Reading an antibody interface through its mutants

The target is a cytoplasmic protein from Pseudomonadota, or possibly one domain of it: MKPEDLHRLVTMQMPYGKYKGRLLADLPGNYLNWFAREGFPPGEIGRLLALMQELDHNGLKPLLDPLRVPGQR

The starting antibody Fv, with VH and VL each numbered sequentially: VH: QVQLVQSGAEVKKPGSSVKVSCKASGYTSTGYVIHWVRQAPGQGLEWMGIILTRVGMIYYNQRFKGRVTITADESTSTAYMELSSLRSEDTAVYYCARNPPYEAPILYWGQGTLVTVSS VL: DIVMTQTPLSLSVTPGQPASISCRSSQSLDNSLLELYLHWYLQKPGQSPQLLIYKVSKRASGVPDRFSGSGSGTDFTLKISRVEAEDVGVYYCMQVQLLTYTFGQGTKLEIK

Co-folded model of the target and the binder:
Amino acid sequence: MKPEDLHRLVTMQMPYGKYKGRLLADLPGNYLNWFAREGFPPGEIGRLLALMQELDHNGLKPLLDPLRVPGQR
Amino acid sequence: QVQLVQSGAEVKKPGSSVKVSCKASGYTSTGYVIHWVRQAPGQGLEWMGIILTRVGMIYYNQRFKGRVTITADESTSTAYMELSSLRSEDTAVYYCARNPPYEAPILYWGQGTLVTVSS
Amino acid sequence: DIVMTQTPLSLSVTPGQPASISCRSSQSLDNSLLELYLHWYLQKPGQSPQLLIYKVSKRASGVPDRFSGSGSGTDFTLKISRVEAEDVGVYYCMQVQLLTYTFGQGTKLEIK
Repeated sequence: MKPEDLHRLVTMQMPYGKYKGRLLADLPGNYLNWFAREGFPPGEIGRLLALMQELDHNGLKPLLDPLRVPGQR
Repeated sequence: QVQLVQSGAEVKKPGSSVKVSCKASGYTSTGYVIHWVRQAPGQGLEWMGIILTRVGMIYYNQRFKGRVTITADESTSTAYMELSSLRSEDTAVYYCARNPPYEAPILYWGQGTLVTVSS
Repeated sequence: DIVMTQTPLSLSVTPGQPASISCRSSQSLDNSLLELYLHWYLQKPGQSPQLLIYKVSKRASGVPDRFSGSGSGTDFTLKISRVEAEDVGVYYCMQVQLLTYTFGQGTKLEIK
């Protein structure tokens, strides 16, 4: 897990599911918690979802805002 | 109930290393973070670093980069802080600490571990 | 890198009198967030630190209402409206920016 992965959370979009197209950093906490209970997907997306869930659960999600590209959702 | 229980006090010689453990209890299956904070006698709090225990992401205070190694063992719910090349000024109480759910400020603190570095 | 500077470093207060502690950051803590991540801790003698105030002005659970926080930009203040004997200890401000936590140097409060 590397520091540049934080930047991916605010640039990468969810590739499937209920929130397809939404930035990983904008996924709802209950959706992230669902993955934590049921298992994160294999590969890069699962790794980043696990990172995002851990940041969110520990109150660190808003600290990603300085990394966001202006005008991006 | 969240508790953080640290390993006991240690006396070390200059140039050696120390590894302090921090066992978390009362936790959930969700990931949590562990901070390490130290306090030299009569001095203020100094943040050393943070580990995201599930994903293994670590951030160090730059003052300690190169001498501090923070790790976690999820199977035993234990985090570790190792400080190498010890000097007398590393004599301090070392705390582990944890955030509450969904909020950034540190809330839960271990009891502290005194590390004394003397010749 | 943000440096947090507290003043005074020590104060001695008669019980029942007010106290005020300042915390200044080397950079503005204002950002695009609606809330500022500036917190206050008390470390009583022989104890681990405890959270008093979070996000500038919100009292932590169980903290008496005689404690209040305020501020913005670079300047933040913790006030105790009436100091009690149990308030003795060292007070720290702390800021959070992108997974980096920084404490002020501390303010020791003593009873006169």

All structures and binding outcomes here come from a model, and none has been measured.

Problem. VH Pro101 rests against target His57, while VH Glu103 grazes target Asn58 and Gly59. Which direction does binding move with VH P101H/E103S?

Solution. Sharply downward, by prediction, so the starting Fv remains the working design. The mutant cannot be placed reliably on the target, which leaves no contacts to interpret. Proline may have been holding CDR-H3 in shape.

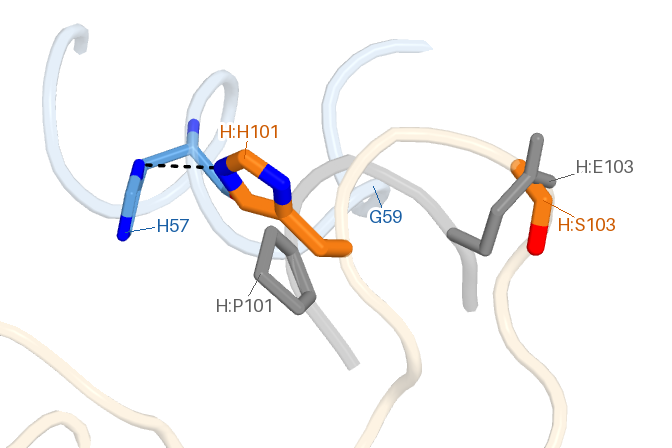
VH P101H/E103S beside target His57 and Gly59, with old side chains gray, new ones orange and target residues blue. Throughout, dashed lines are the polar contacts of just the one model drawn; the text follows the consensus of the predictions, so the two can differ.

Problem. VH Tyr102 hydrogen-bonds to target Asn33 and lies against Asp56 and His57. VL Tyr37 contacts target Pro62 and Leu63, and VL Val96 also meets Leu63. What does VH Y102F with VL Y37H/V96W do to affinity?

Solution. It lowers predicted affinity. VH Phe102 keeps target His57 but loses Asp56 and, lacking a hydroxyl, the Asn33 bond. VL His37 makes no lasting contact, and VL Trp96 shifts to target Leu60 and Pro62, apparently without repaying those losses.

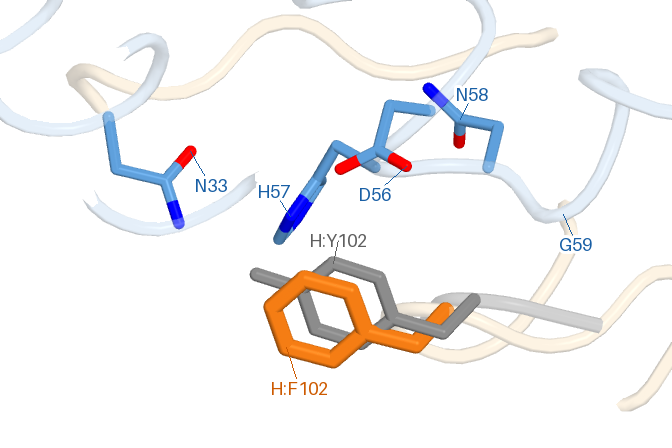
VH Y102F with target Asn33, Asp56 and His57.

Problem. VH Val55 nestles against target Met1, Ala50 and Leu51. VH Glu103 only skims the target, as does VL Tyr101 at target Leu60. In your view, does VH V55I/E103R with VL Y101H make the binder stick better?

Solution. No, modelled binding is worse. VH Ile55 and Arg103 touch what their predecessors did, while VL His101 disengages. Elsewhere some hydrogen bonds form, but VH Thr30 lets go of target His57 and VL Leu33 of target Pro62, so the cost may be indirect.

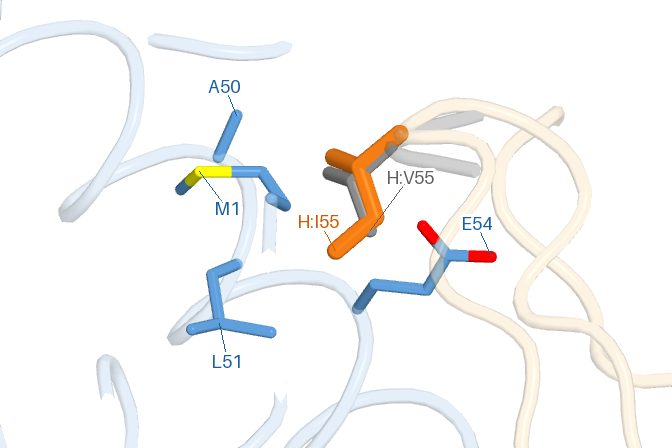
VH V55I among target Met1, Ala50, Leu51 and Glu54.

Problem. In CDR-H2, VH Leu52 touches target Glu54 and Leu55, and VH Arg54 leans on target Phe40 and hydrogen-bonds to Gln53. VL Asn31 has no regular partner. Tell me whether VH L52F/R54L with VL N31A affects binding.

Solution. It seems to: predicted binding improves, and this mutant becomes the working design. VH Phe52 additionally reaches target Leu60. VH Leu54 trades the arginine's partners for packing against target Ala50 and Glu54, keeping its backbone bond to Glu54. VH Met57 and Tyr59 pick up target Pro3. Fuller nonpolar coverage of the target's helical surface is a plausible reason, though no edit is isolated.

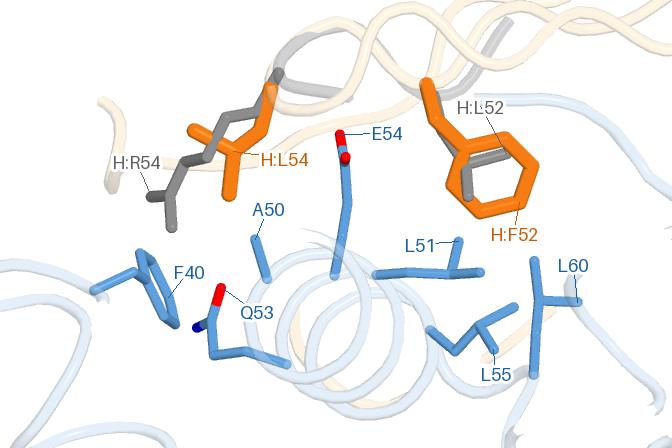
VH L52F/R54L with target Phe40, Ala50, Gln53, Glu54, Leu55 and Leu60.

Problem. VH Val33 holds target Asn58 by packing and a backbone hydrogen bond. VH Met57 covers target Met1, Lys2, Pro3 and Leu51. Would VH V33A/M57F bind any differently from the working design?

Solution. Yes, far more weakly in the model. Both new residues keep the old partners, and VH Phe57 even adds target Leu6. VH Leu54 loses its packing against target Glu54 and VL Tyr101 against target Leu60, but the contacts hardly explain so large a drop.

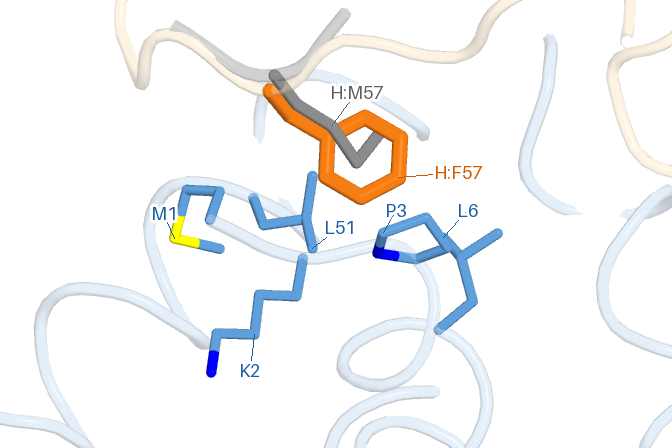
VH M57F with target Met1, Lys2, Pro3, Leu6 and Leu51.

Problem. VH Tyr32 brushes target Glu54 and Asn58, while VH Tyr102 engages target Asn33, Asp56 and His57. Which way does binding move with VH Y32T/Y102N?

Solution. Downward, as computed. VH Thr32 stays peripheral, VH Asn102 retains only the backbone bond to target His57, and VH Pro101 slips off that histidine. A short amide probably cannot span the surface that tyrosine covers.

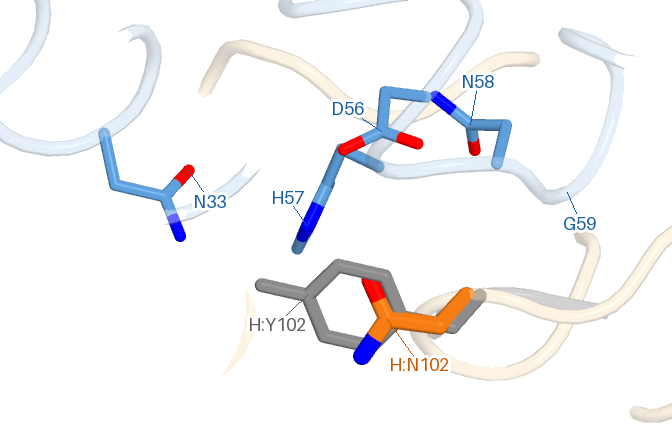
VH Y102N near target Asn33, Asp56 and His57.

Problem. VH Thr53 bonds through its backbone to target Glu54, VH Tyr59 sits on target Pro3, and VL Asp30 makes no stable contact. What does VH T53V/Y59T with VL D30Q do to affinity?

Solution. It greatly lowers expected affinity. VH Val53 preserves the backbone bond, but VH Thr59 scarcely reaches target Pro3, and VL Gln30 merely grazes target Pro66. Aromatic rings pack well against proline, so losing this one may hurt, as may removing the VH Thr53 hydroxyl.

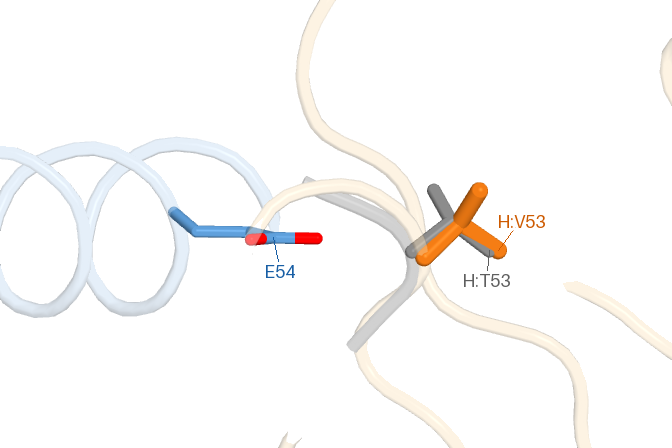
VH T53V beside target Glu54.

Problem. VH Ala104 lightly touches target Asn58, Gly59 and Leu60, and VL Val96 and Leu98 now only skim target Leu63. Would you say VH A104Y with VL V96A/L98M makes the binder stick better?

Solution. No, predicted binding is much worse. VH Tyr104 finds no steady partner, while VL Ala96 and Met98 remain marginal. With some contacts gained elsewhere, the cause is unclear; tyrosine may be too bulky for the alanine's place.

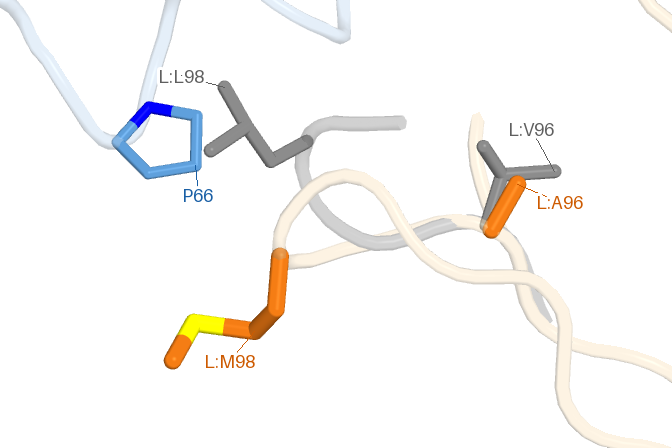
VL V96A/L98M near target Pro66, with the old binder laid onto the new pose.

Problem. VH Glu103 lies at the fringe of target His57, Asn58 and Gly59, and VL Tyr37 presses on target Pro62 and Leu63. Tell me whether VH E103D with VL Y37F affects binding.

Solution. It seems to: computed binding weakens. VL Phe37 keeps the tyrosine's packing, VH Asp103 brushes only target Gly59, and VL Tyr101 loses its packing against target Leu60. These modest shifts offer no clear explanation.

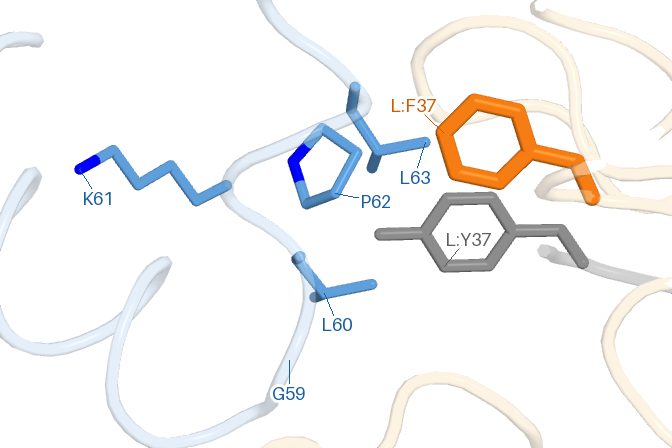
VL Y37F with target Leu60, Pro62 and Leu63.

Problem. VH Ser29 has no lasting contact, VH Met57 bridges the target's N-terminus and Leu51, and VH Asn99 hydrogen-bonds to the backbone of target Asn58. Would VH S29F/M57F/N99T bind differently from the working design?

Solution. Yes, more weakly by prediction. VH Phe29 gains nothing, VH Phe57 loses target Leu51, and VH Thr99 loses the hydrogen bond, probably for lack of reach. Either loss could contribute.

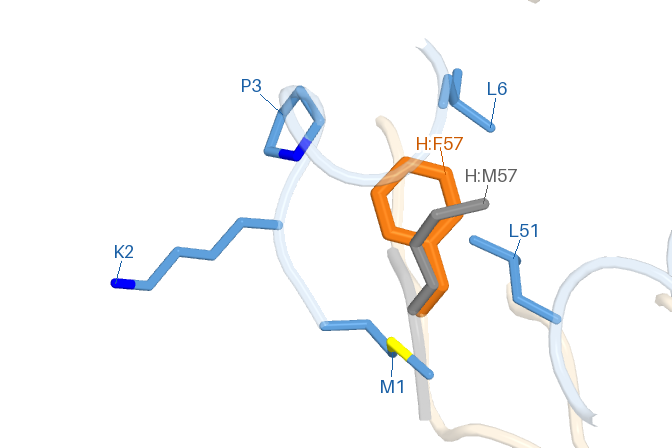
VH M57F beside target Met1, Lys2, Pro3 and Leu51.

Problem. VH Leu54 contacts target Ala50 and Glu54, VH Tyr102 spans target Asn33, Asp56 and His57, and VL Tyr37 covers target Pro62 and Leu63. Which direction does binding move with VH L54R/Y102G and VL Y37L?

Solution. Downward in the model. VH Arg54 and Gly102 hold on through backbone hydrogen bonds alone, whereas VL Leu37 preserves the tyrosine's packing. The lost VH side-chain contacts are therefore the likelier cause.

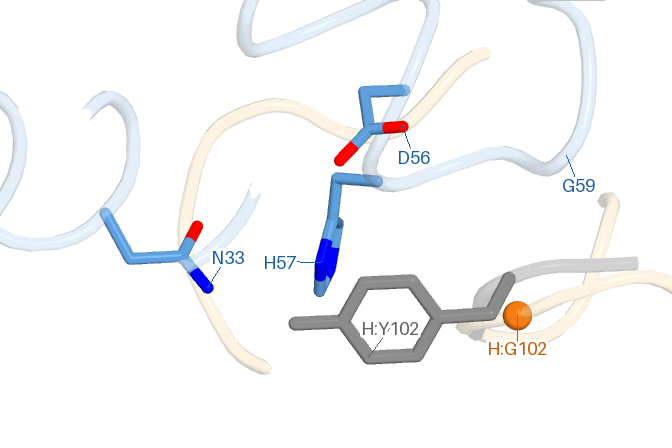
VH Y102G with target Asn33, Asp56, His57 and Gly59.

Problem. VH Gly31 in CDR-H1 offers just a backbone bond to target Asn58. VL Leu33 in CDR-L1 lies against target Pro62 and Pro66. What does VH G31S with VL L33N do to affinity?

Solution. It raises predicted affinity, and both edits enter the working design. VH Ser31 keeps the backbone bond, hydrogen-bonds to target Gln53 and rests against His57. VL Asn33 gives up target Pro66 but stays on Pro62 and bonds to its backbone. Small polar side chains seem to satisfy nearby polar groups here, though the credit cannot be divided.

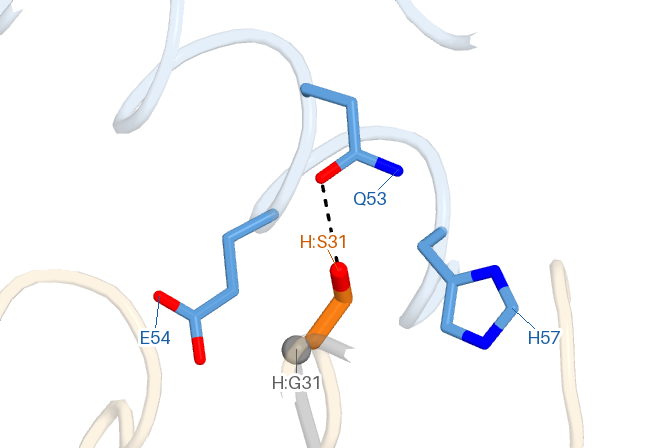
VH G31S with target Gln53, Glu54 and His57.

Problem. VH Val55 sits among target Met1, Ala50 and Leu51, VH Pro101 on target His57, and VL Val96 on target Leu63. What is your view: does VH V55T/P101E with VL V96S make the binder stick better?

Solution. No, it is expected to bind worse, although VH Thr55 adds a hydrogen bond to target Glu54 and VH Glu101 still meets target His57. VL Ser96 nearly loses target Leu63, and VH Leu54 comes off target Ala50. New polar bonds apparently do not offset lost hydrophobic packing.

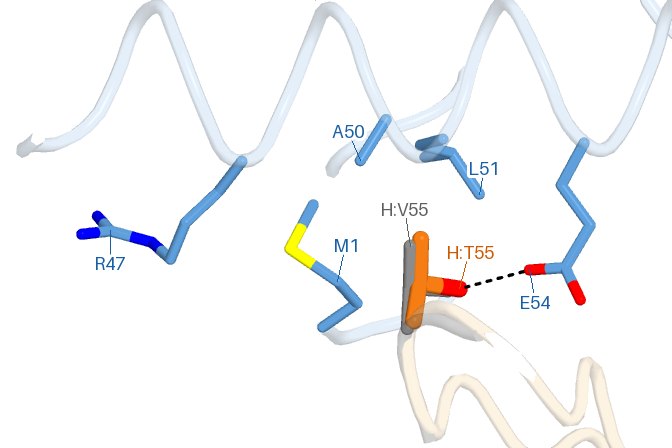
VH V55T among target Met1, Ala50, Leu51 and Glu54.

Problem. VH Ser31 engages target Gln53, His57 and Asn58, VH Phe52 covers target Glu54, Leu55 and Leu60, and VH Val55 adjoins target Ala50 and Leu51. Tell me whether VH S31Q/F52A/V55H affects binding.

Solution. It seems to: predicted binding weakens severely, and no trustworthy bound arrangement emerges. Removing a ring while enlarging nearby small residues could leave both a gap and crowding, but this is conjecture.

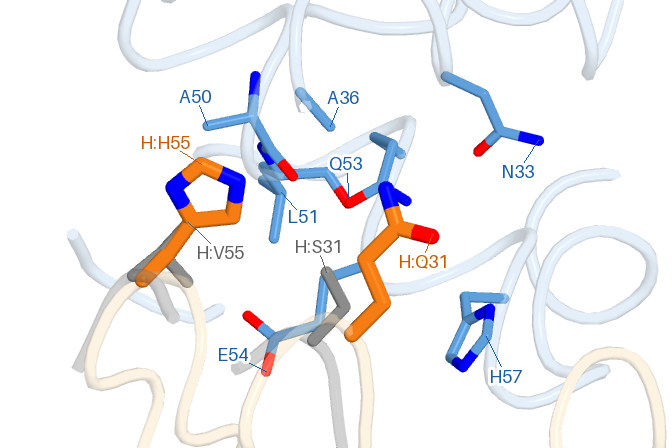
VH S31Q/V55H near target Ala50, Leu51, Gln53, Glu54 and His57, with the mutant laid onto the earlier design's pose.

Problem. VH Ala104 skims target Asn58, Gly59 and Leu60, and VL Ser32 just reaches target Asp65. Would VH A104P with VL S32A bind any differently from the working design?

Solution. No, essentially no differently as modelled, and the mutant is set aside. VH Pro104 remains in light contact, while VL Ala32 settles against target Asp65 and Pro66 without evident net benefit.

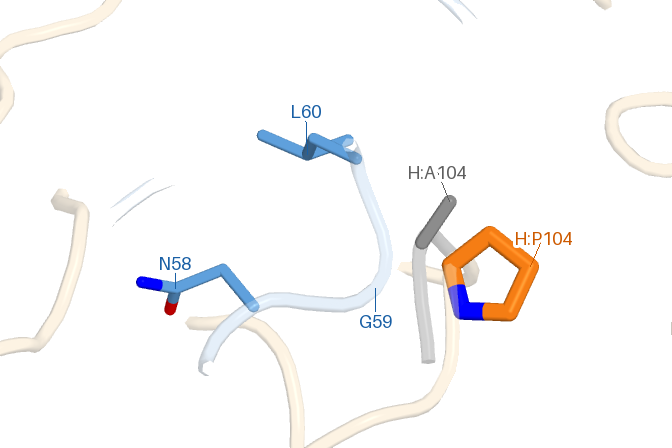
VH A104P beside target Asn58, Gly59 and Leu60.

Problem. VH Met57 still touches target Met1, Lys2, Pro3 and Leu51, and VH Ala104 grazes the surface around target Gly59. Which way does binding move with VH M57F/A104P?

Solution. Downward, by prediction. VH Pro104 touches little, and VH Phe57 loses target Leu51. Since the proline was tolerated in the previous mutant, suspicion falls on phenylalanine, which may fit this patch less comfortably than flexible methionine.

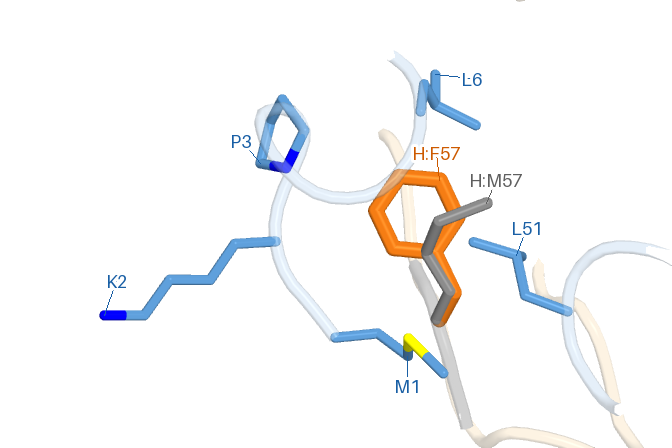
VH M57F near target Met1, Pro3, Leu6 and Leu51.

Problem. VH Ala104 remains at the edge of target Asn58, Gly59 and Leu60. VL Tyr37 now lacks a steady contact, and VL Leu98 rests on target Leu67. What does VH A104P with VL Y37L/L98G do to affinity?

Solution. It raises computed affinity, and the edits are kept. VL Leu37 settles on target Leu63, and VL Asn33 gains a hydrogen bond to target Asp65. VL Gly98 gives up target Leu67, while VH Pro104 touches as lightly as alanine did. VL may now sit better along this helix, although no single edit can claim the gain.

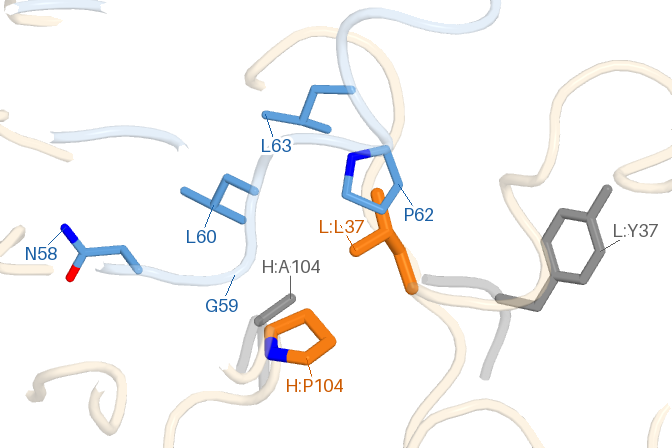
VH A104P and VL Y37L with target Asn58, Gly59, Leu60, Pro62 and Leu63.

That mutant is the best design overall, predicted to bind far better than the start. It carries VH G31S/L52F/R54L/A104P and VL N31A/L33N/Y37L/L98G: VH: QVQLVQSGAEVKKPGSSVKVSCKASGYTSTSYVIHWVRQAPGQGLEWMGIIFTLVGMIYYNQRFKGRVTITADESTSTAYMELSSLRSEDTAVYYCARNPPYEPPILYWGQGTLVTVSS VL: DIVMTQTPLSLSVTPGQPASISCRSSQSLDASNLELLLHWYLQKPGQSPQLLIYKVSKRASGVPDRFSGSGSGTDFTLKISRVEAEDVGVYYCMQVQGLTYTFGQGTKLEIK

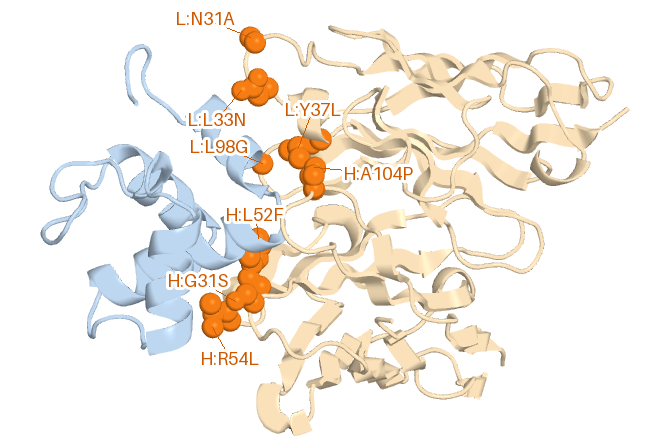
The whole final complex, with the target pale blue, the binder pale orange and side chains that differ from the start as orange spheres.

What, then, does this target want? The predictions favor a hydrogen-bonded center. The backbones of VH residues 53 to 55 hold target Glu54, while the backbones of VH Ser31 and Val33 join VH Asn99 in holding target Asn58. Around target His57, they favor a small polar residue at VH 31, proline at VH 101 and tyrosine at VH 102, which also reaches target Asn33.

Surrounding that center, they favor well-fitted hydrophobic side chains: phenylalanine at VH 52 for target Leu55 and Leu60, aliphatic residues at VH 54 and 55 near target Ala50, and methionine at VH 57 with tyrosine at VH 59 for the target's N-terminus. VL Leu37 and Val96 suit target Leu63, with polar VL Asn33 facing target Asp65.

The predictions discourage phenylalanine at VH 57, replacing VH Tyr102, shrinking VH 52 or 59, and a bulky ring at VH 104. These preferences all come from combined edits, so each is tentative, and an added contact alone does not ensure better predicted binding.